Researcher: The starting design is an 83-residue minibinder against the probable chemoreceptor glutamine deamidase CheD from Fusobacteriota.

Target: MTDTIKVGMADYKVGENPSKIITLGLGSCVGITIYDKGKKIGGMAHIMLPKNTNPEKRSLKFADVAIEEMIEELLKKGSRLSGLEAKIAGGSQMFAFSSSDEKKSIGYRNAVAVKQILKELKINLIAEDTGGKFGRTIELDLSTGELKIKTIGHGEKYI

Binder: MKVEDKIKELEKRRFKSSAEFADFFIQVLEAAKEEMGDGDDGLLDKFLEFYKKNKDKLEQVQAFGEVLLVRLKRRLRFYLRRQ

Backbone model:
Amino acid sequence: MTDTIKVGMADYKVGENPSKIITLGLGSCVGITIYDKGKKIGGMAHIMLPKNTNPEKRSLKFADVAIEEMIEELLKKGSRLSGLEAKIAGGSQMFAFSSSDEKKSIGYRNAVAVKQILKELKINLIAEDTGGKFGRTIELDLSTGELKIKTIGHGEKYI
Amino acid sequence: MKVEDKIKELEKRRFKSSAEFADFFIQVLEAAKEEMGDGDDGLLDKFLEFYKKNKDKLEQVQAFGEVLLVRLKRRLRFYLRRQ
Repeated sequence: MTDTIKVGMADYKVGENPSKIITLGLGSCVGITIYDKGKKIGGMAHIMLPKNTNPEKRSLKFADVAIEEMIEELLKKGSRLSGLEAKIAGGSQMFAFSSSDEKKSIGYRNAVAVKQILKELKINLIAEDTGGKFGRTIELDLSTGELKIKTIGHGEKYI
Repeated sequence: MKVEDKIKELEKRRFKSSAEFADFFIQVLEAAKEEMGDGDDGLLDKFLEFYKKNKDKLEQVQAFGEVLLVRLKRRLRFYLRRQ
């Protein structure tokens, strides 16, 4: 039986082949995977908010904090920054509020922030499945780097 | 009162505030508990406690609702297949 590491909201986990890493319920949250295909190690983060603007309140719920810490752990395990590939999913808007504009939605802002952070860190974002109005469950297979995305009522896809 | 119908309303409804959203989600959770029971993990009670105590933080209320909705739909599908 393959070991499956579960990631909750505002958290990240790092694992190694042959483990899988899963997180459920990505709506406005964004799931971020970073994978070293040479070493077959990687991580997954489930972030809730864009960038941390208060240095006294560092929290894994912020995209910049979670990505930075996850990468630091991978580097300590022997990865090189140039060998890391990222994939992301989520950033949807599953619920409607009276004055919401899609570009002002937290899901949209999360996705934009995550892509900006990855670009600034020069980590290659090789696949994404963001936006929409539905929830996603995602699973990273550390043996292959494939990211399985399950949307309720719409089956599975791999990126 | 059917949980499935409440979930459909939740997905279509436009909410005016995080408190209104939290209150409606409490109704969904109470209906789920009544129709399908708690299950053996206490999940519904944990989310009920969260929403009764946390109605002001829109982003957290929304994010928890998204996770909960995914889990609740899975539980409902499983429950309906056993009817």

How does it sit?

Modeller: Every structure and binding effect here is inferred by computation, not observed. The binder's fourth helix lies across the target's Met9, Gly25, Met48, Leu49 and Ile152, and its Glu66 hydrogen-bonds to the target's Ser28. The binder's Leu10, Arg14, Phe15, Phe21, Leu58 and Leu69 gather around a target loop running from Met94 to Ser98. Each round starts from the incumbent, the best design so far, and is judged against it.

Researcher: In the binder, Gln60 to Gly with Glu66 to Lys: good idea or bad idea for binding?

Modeller: Bad idea; predicted binding drops sharply, and no reliable pose emerges. In the incumbent, Gln60 touches the target's Met48, while Glu66 bonds to the backbone and side chain of Ser28. Lysine cannot accept hydrogen bonds as a carboxylate does, and glycine tends to loosen a helix, so either could be responsible.

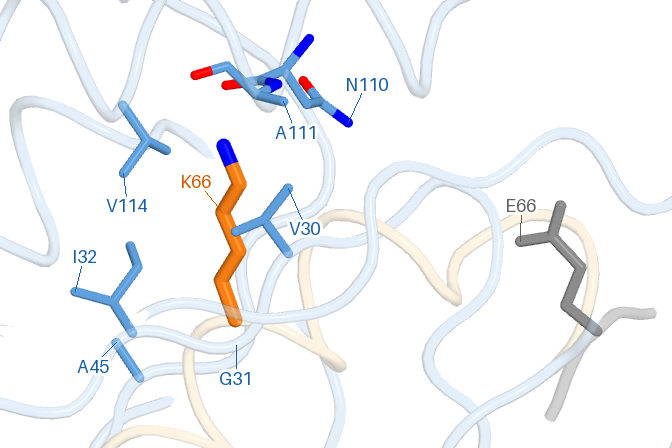
Glu66 to Lys, overlaid on the earlier pose near the target's Val30, Ala45 and Asn110, with the old side chain gray, the new one orange and target residues blue. The close-ups each come from a single predicted structure, whose polar contacts are dashed; the description keeps to bonds found in a majority of the models.

Researcher: Would Phe21 to Gln with Glu59 to Lys be a gain or a loss?

Modeller: A predicted loss, with no dependable pose. Phe21, in the second helix, rests against the target's Phe95 and Phe97, and Glu59 against its Leu49. Glutamine gives up the aromatic ring and lysine reverses a charge, but their effects cannot be separated.

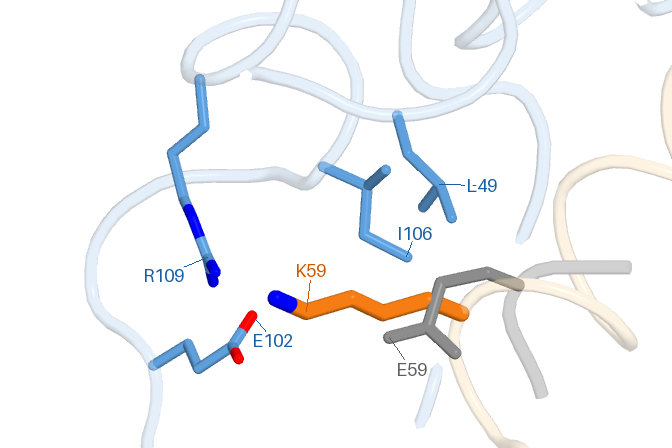
Glu59 to Lys, with the target's Leu49, Glu102, Ile106 and Arg109.

Researcher: Does Phe25 to Met with Lys73 to Pro make the binder stickier?

Modeller: No, about equally sticky in the prediction. Phe25 only grazes the target's Phe95, and Lys73 leans on its Ile152. Neither new residue keeps a steady contact, though the binder's Val70 picks up the target's Leu24. Proline usually disrupts a helix, so its tolerance suggests this spot is peripheral.

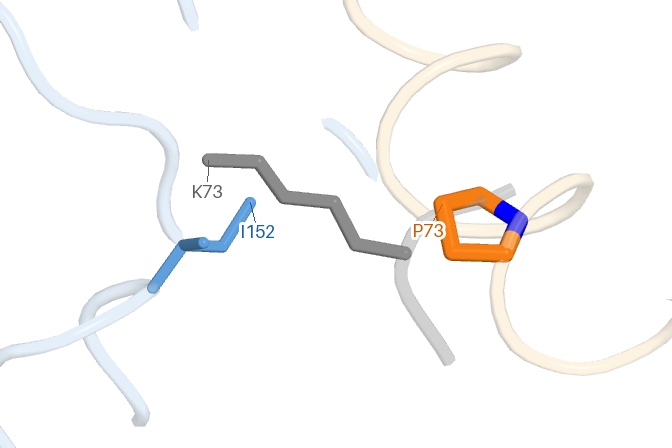
Lys73 to Pro, with the target's Ile152.

Researcher: Does Gln60 to Val with Glu66 to Arg leave binding intact?

Modeller: No, it impairs predicted binding, and the placement becomes uncertain. Valine is less suited to a helix than the glutamine beside the target's Met48. Arginine puts a long hydrogen-bond donor where Ser28 had an acceptor, which is a plausible mismatch.

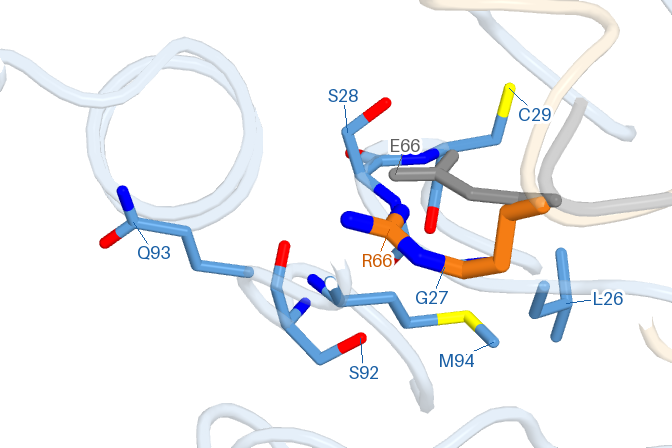
Glu66 to Arg, overlaid on the earlier pose by the target's Gly27, Ser28 and Met94.

Researcher: Is Val67 to Tyr with Arg71 to Phe a good idea or a bad one?

Modeller: Neither, really. Modelled binding holds steady, so the starting design stays. Tyr67 keeps valine's contacts with the target's Met9 and Gly25 and also reaches Leu24 and His46, while Phe71 loses arginine's faint touch on Leu24. The binder's Glu59 gains a salt bridge to the target's Arg109. There is apparently room for a ring at 67, but the added contacts bring no net benefit.

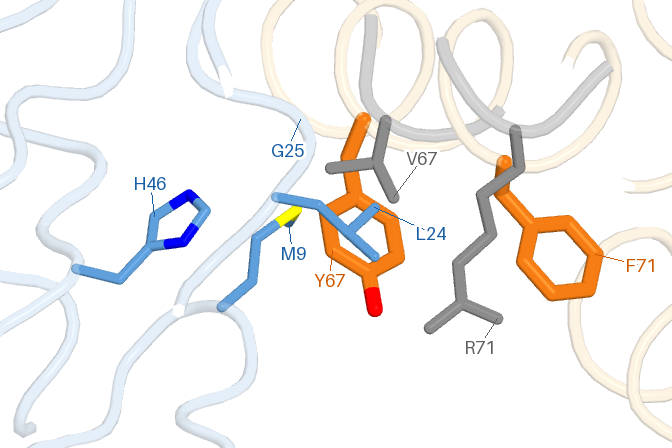
Val67 to Tyr and Arg71 to Phe, with the target's Met9, Leu24, Gly25 and His46.

Researcher: Gain or loss for Arg14 to Leu with Glu66 to Met?

Modeller: A computed loss, without a trustworthy pose. Arg14, in a binder loop, runs along the target's Ala96 to Ser98 and hydrogen-bonds to the Phe97 backbone. Leucine and methionine are both nonpolar, so polar interactions may be suffering there, at Ser28, or at both.

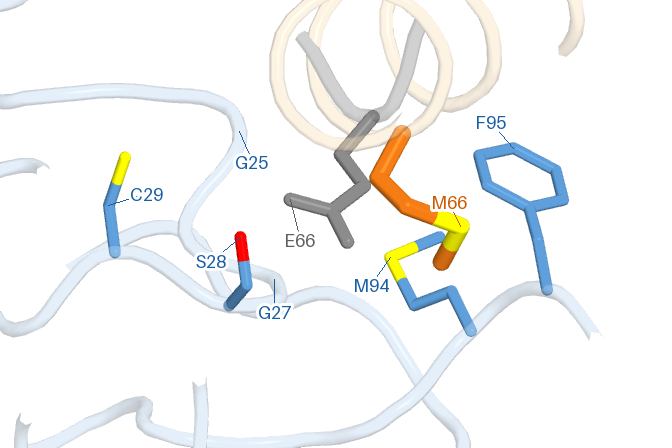
Glu66 to Met, overlaid on the earlier pose among the target's Gly27, Ser28, Met94 and Phe95.

Researcher: Is the binder stickier with Phe15 to Tyr and Glu66 to Trp?

Modeller: No, less sticky by prediction, and its position is unresolved. Phe15 touches the target's Phe97 and pairs backbone to backbone with Ala96 and Ser98. Tyrosine could in principle preserve all that, so I suspect the bulky tryptophan displacing the carboxylate at Ser28, though the round does not isolate it.

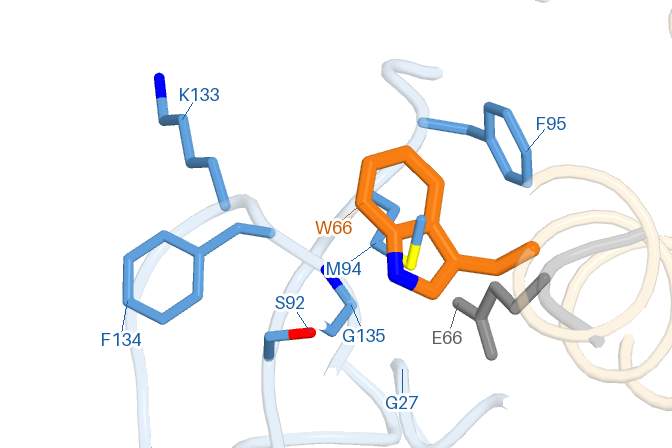
Glu66 to Trp, overlaid on the earlier pose near the target's Gly27, Met94, Phe95 and Phe134.

Researcher: Does binding survive Arg13 to His with Lys16 to Glu?

Modeller: Yes, essentially untouched in the model, and the incumbent stays. Before and after, these loop positions merely brush the target's Ala96 and Ser98, respectively. Even a charge reversal passes, probably because they lie at the rim.

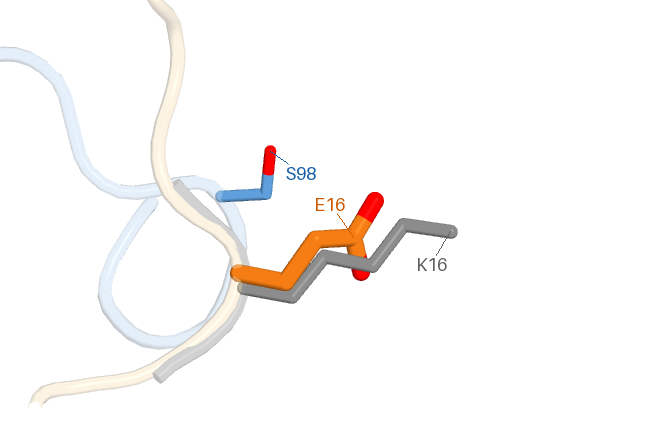
Lys16 to Glu, with the target's Ser98.

Researcher: Phe21 to Tyr with Glu35 to Gln: good idea or bad?

Modeller: Good idea; predicted affinity rises greatly, and this becomes the incumbent. Tyr21 meets the target's Phe95 and Phe97 just as phenylalanine does, and position 35, in the same helix, has no lasting target contact either way. Elsewhere, the binder's Phe50 gains the target's Met9 as Val67 loses it, Gln60 takes over Leu49 from Glu59, and Glu59 forms a salt bridge with Arg109. That bridge also appears with Tyr67 without a gain, so the contacts do not clearly explain this result or credit either replacement.

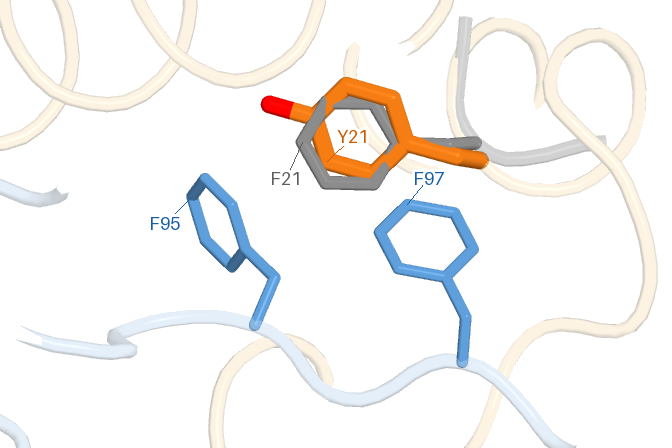
Phe21 to Tyr, with the target's Phe95 and Phe97.

Researcher: Would Tyr21 to Trp with Glu66 to Arg be a gain or a loss?

Modeller: A large predicted loss, with no settled pose. Tryptophan may crowd the target's Phe95 and Phe97, where tyrosine fits. But arginine again removes the carboxylate that bonds to Ser28, so this says little about tryptophan alone.

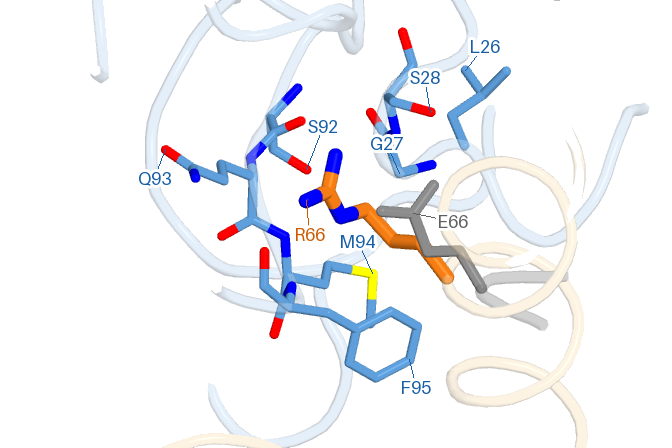
Glu66 to Arg, overlaid on the earlier pose beside the target's Ser28, Met94 and Phe95.

Researcher: Do Leu10 to Ala and Leu58 to Asn make it stickier?

Modeller: No, far less sticky as modelled, and it cannot be placed reliably. Leu10, in the first helix, covers the target's Phe95, and Leu58, in the fourth, covers Phe97. Shortening one and making the other polar probably strips hydrophobic shelter from those rings.

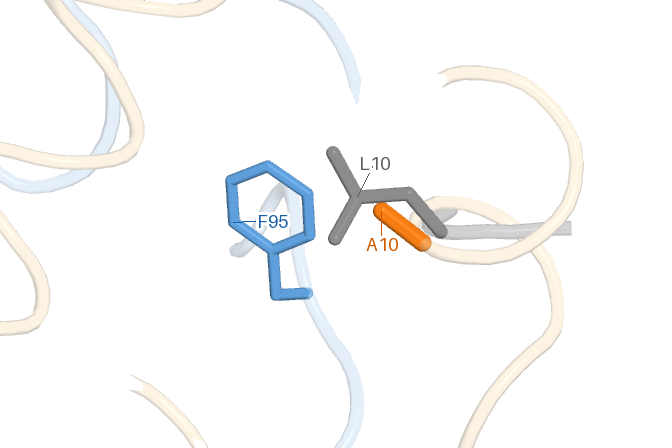
Leu10 to Ala, with the target's Phe95.

Researcher: Do Leu10 to Tyr and Phe64 to Val leave binding intact?

Modeller: No, computed binding is badly impaired, and no convincing pose remains. Tyrosine may be too bulky for leucine's place beside the target's Phe95, while valine may fall short of Met9, which Phe64 reaches. Either mismatch in size could matter.

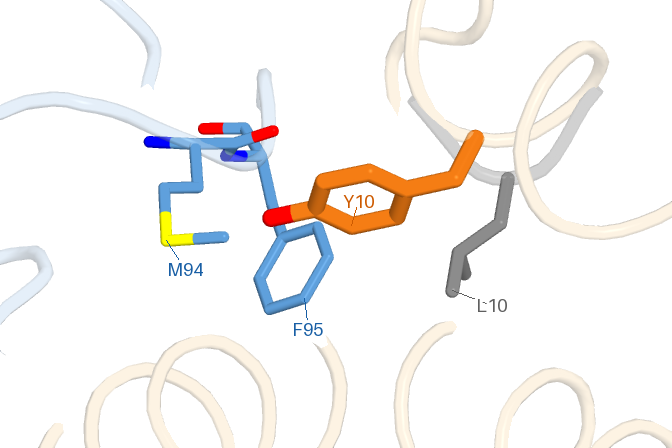
Leu10 to Tyr, overlaid on the earlier pose by the target's Met94 and Phe95.

Researcher: Good idea or bad to take both Arg14 and Phe15 to Gln?

Modeller: Bad idea; expected binding falls steeply, and the pose is in doubt. In the incumbent, both grip the target's Ala96 to Ser98 stretch. Glutamine can still make backbone hydrogen bonds, so the likelier cost is side-chain contact around Phe97, or the loop shape that lines up those bonds.

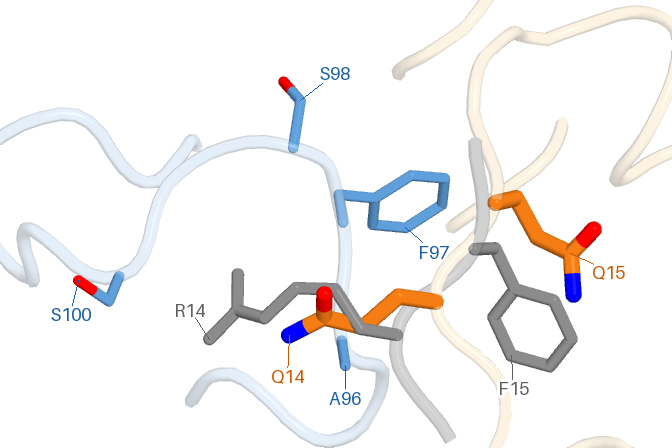
Arg14 to Gln and Phe15 to Gln, with the target's Ala96, Phe97, Ser98 and Ser100.

Researcher: Is Tyr21 to Phe with Ile26 to Leu a gain or a loss?

Modeller: A predicted gain, giving a new incumbent that also keeps Gln35. The restored Phe21 still meets the target's Phe95 and Phe97, so the tyrosine hydroxyl appears unnecessary. Neither isoleucine nor leucine at 26 holds a target contact. Leucine might settle the second helix better, but the contacts do not explain the improvement.

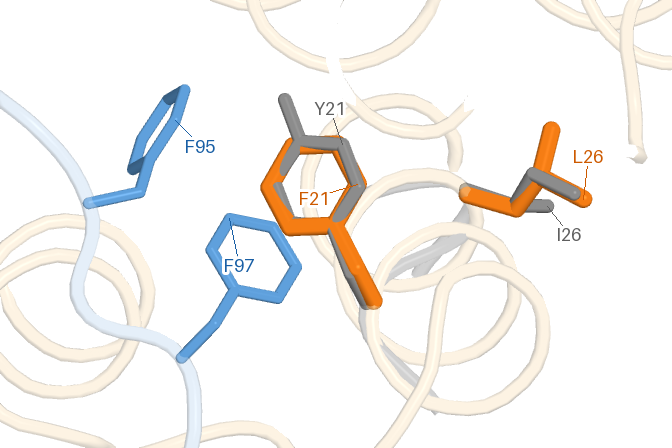
Tyr21 to Phe and Ile26 to Leu, with the target's Phe95 and Phe97.

Researcher: Does Glu59 to Ser with Glu66 to Arg make it stickier?

Modeller: No, much less sticky in the prediction, and the binder takes a different pose. Glu59 gives up the target's Ile106 and the Arg109 salt bridge, and Ser59 hydrogen-bonds to the target's Arg80 instead. Arg66 finds no steady partner. Losing both acidic groups plausibly undoes the original alignment.

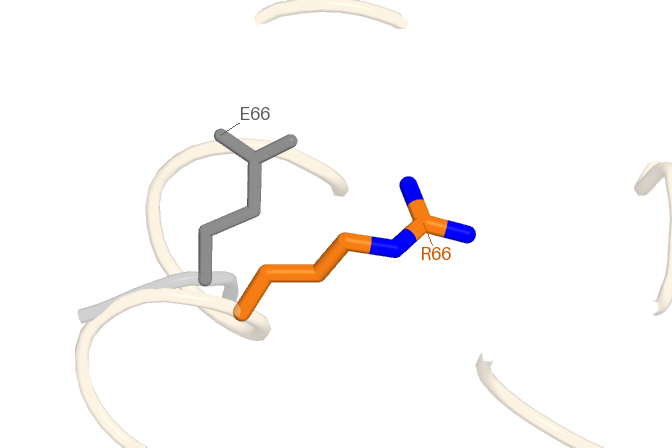
Glu66 to Arg, with the old binder overlaid on the new pose and no target residue near enough to draw.

Researcher: Is binding intact after Phe15 to Asp with Glu66 to Ala?

Modeller: No, predicted binding suffers heavily, with no credible pose. Aspartate puts a charge where a ring meets the target's Phe97, and alanine cannot reproduce glutamate's bonds to Ser28. Alanine is small, so crowding is unlikely to be the whole story at 66, although Asp15 could account for this loss.

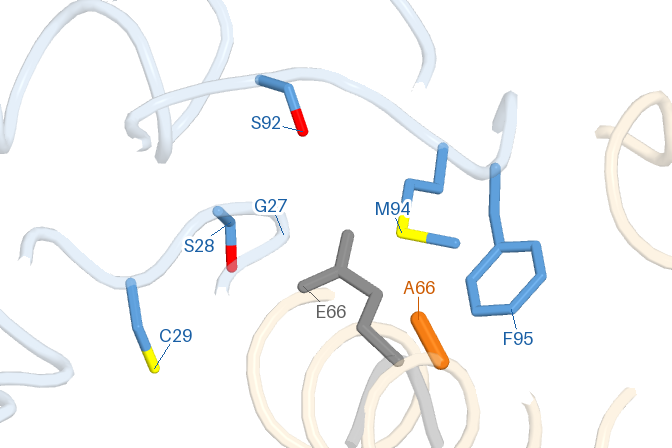
Glu66 to Ala, overlaid on the earlier pose by the target's Gly27, Ser28, Met94 and Phe95.

Researcher: Leu10 to Tyr with Phe15 to Lys: good idea or bad?

Modeller: Bad idea; modelled binding drops a long way, and the pose changes. Tyr10 loses leucine's contact with the target's Phe95, and Lys15 keeps neither the Phe97 contact nor the backbone pairing. Neither finds a stable alternative, consistent with this loop needing a closely fitted nonpolar partner.

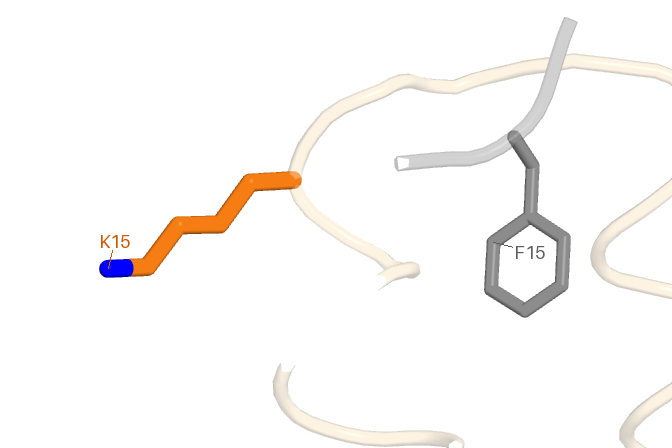
Phe15 to Lys, with the old binder overlaid on the new pose and no target residue within drawing range.

Researcher: Which design comes out best overall?

Modeller: The one carrying Ile26 to Leu and Glu35 to Gln. Its predicted binding is far better than the start's, and its interface is modelled with confidence. Neither replacement steadily touches the target, so their effect is presumably indirect.

Final design: MKVEDKIKELEKRRFKSSAEFADFFLQVLEAAKEQMGDGDDGLLDKFLEFYKKNKDKLEQVQAFGEVLLVRLKRRLRFYLRRQ

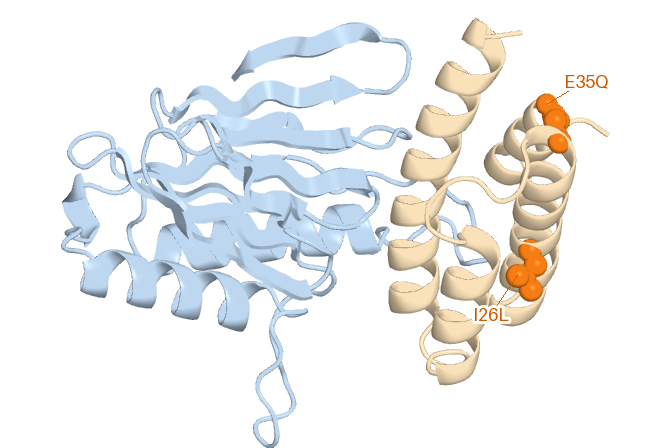
The whole final complex, with the target pale blue, the binder pale orange and side chains that differ from the start as orange spheres.

Researcher: So what does this target want from a binder?

Modeller: The predictions favor a fitted hydrophobic cradle for the target's Phe95 and Phe97: leucine at binder positions 10 and 58, phenylalanine at 15, and phenylalanine or tyrosine at 21, with Arg14 alongside the loop. They favor glutamate at 66 to bond with the target's Ser28, since every variant lacking it is predicted to bind worse. They also favor keeping Glu59 near the target's Arg109, Gln60 by Met48 and Phe64 against Met9. Binder positions 13, 16, 25, 67, 71 and 73 look more forgiving.

All replacements come in pairs, so these individual preferences are inferences. On that basis, avoid removing the carboxylates at 59 and 66, resizing Leu10, or putting strongly polar or charged side chains at 15, 21 and 58.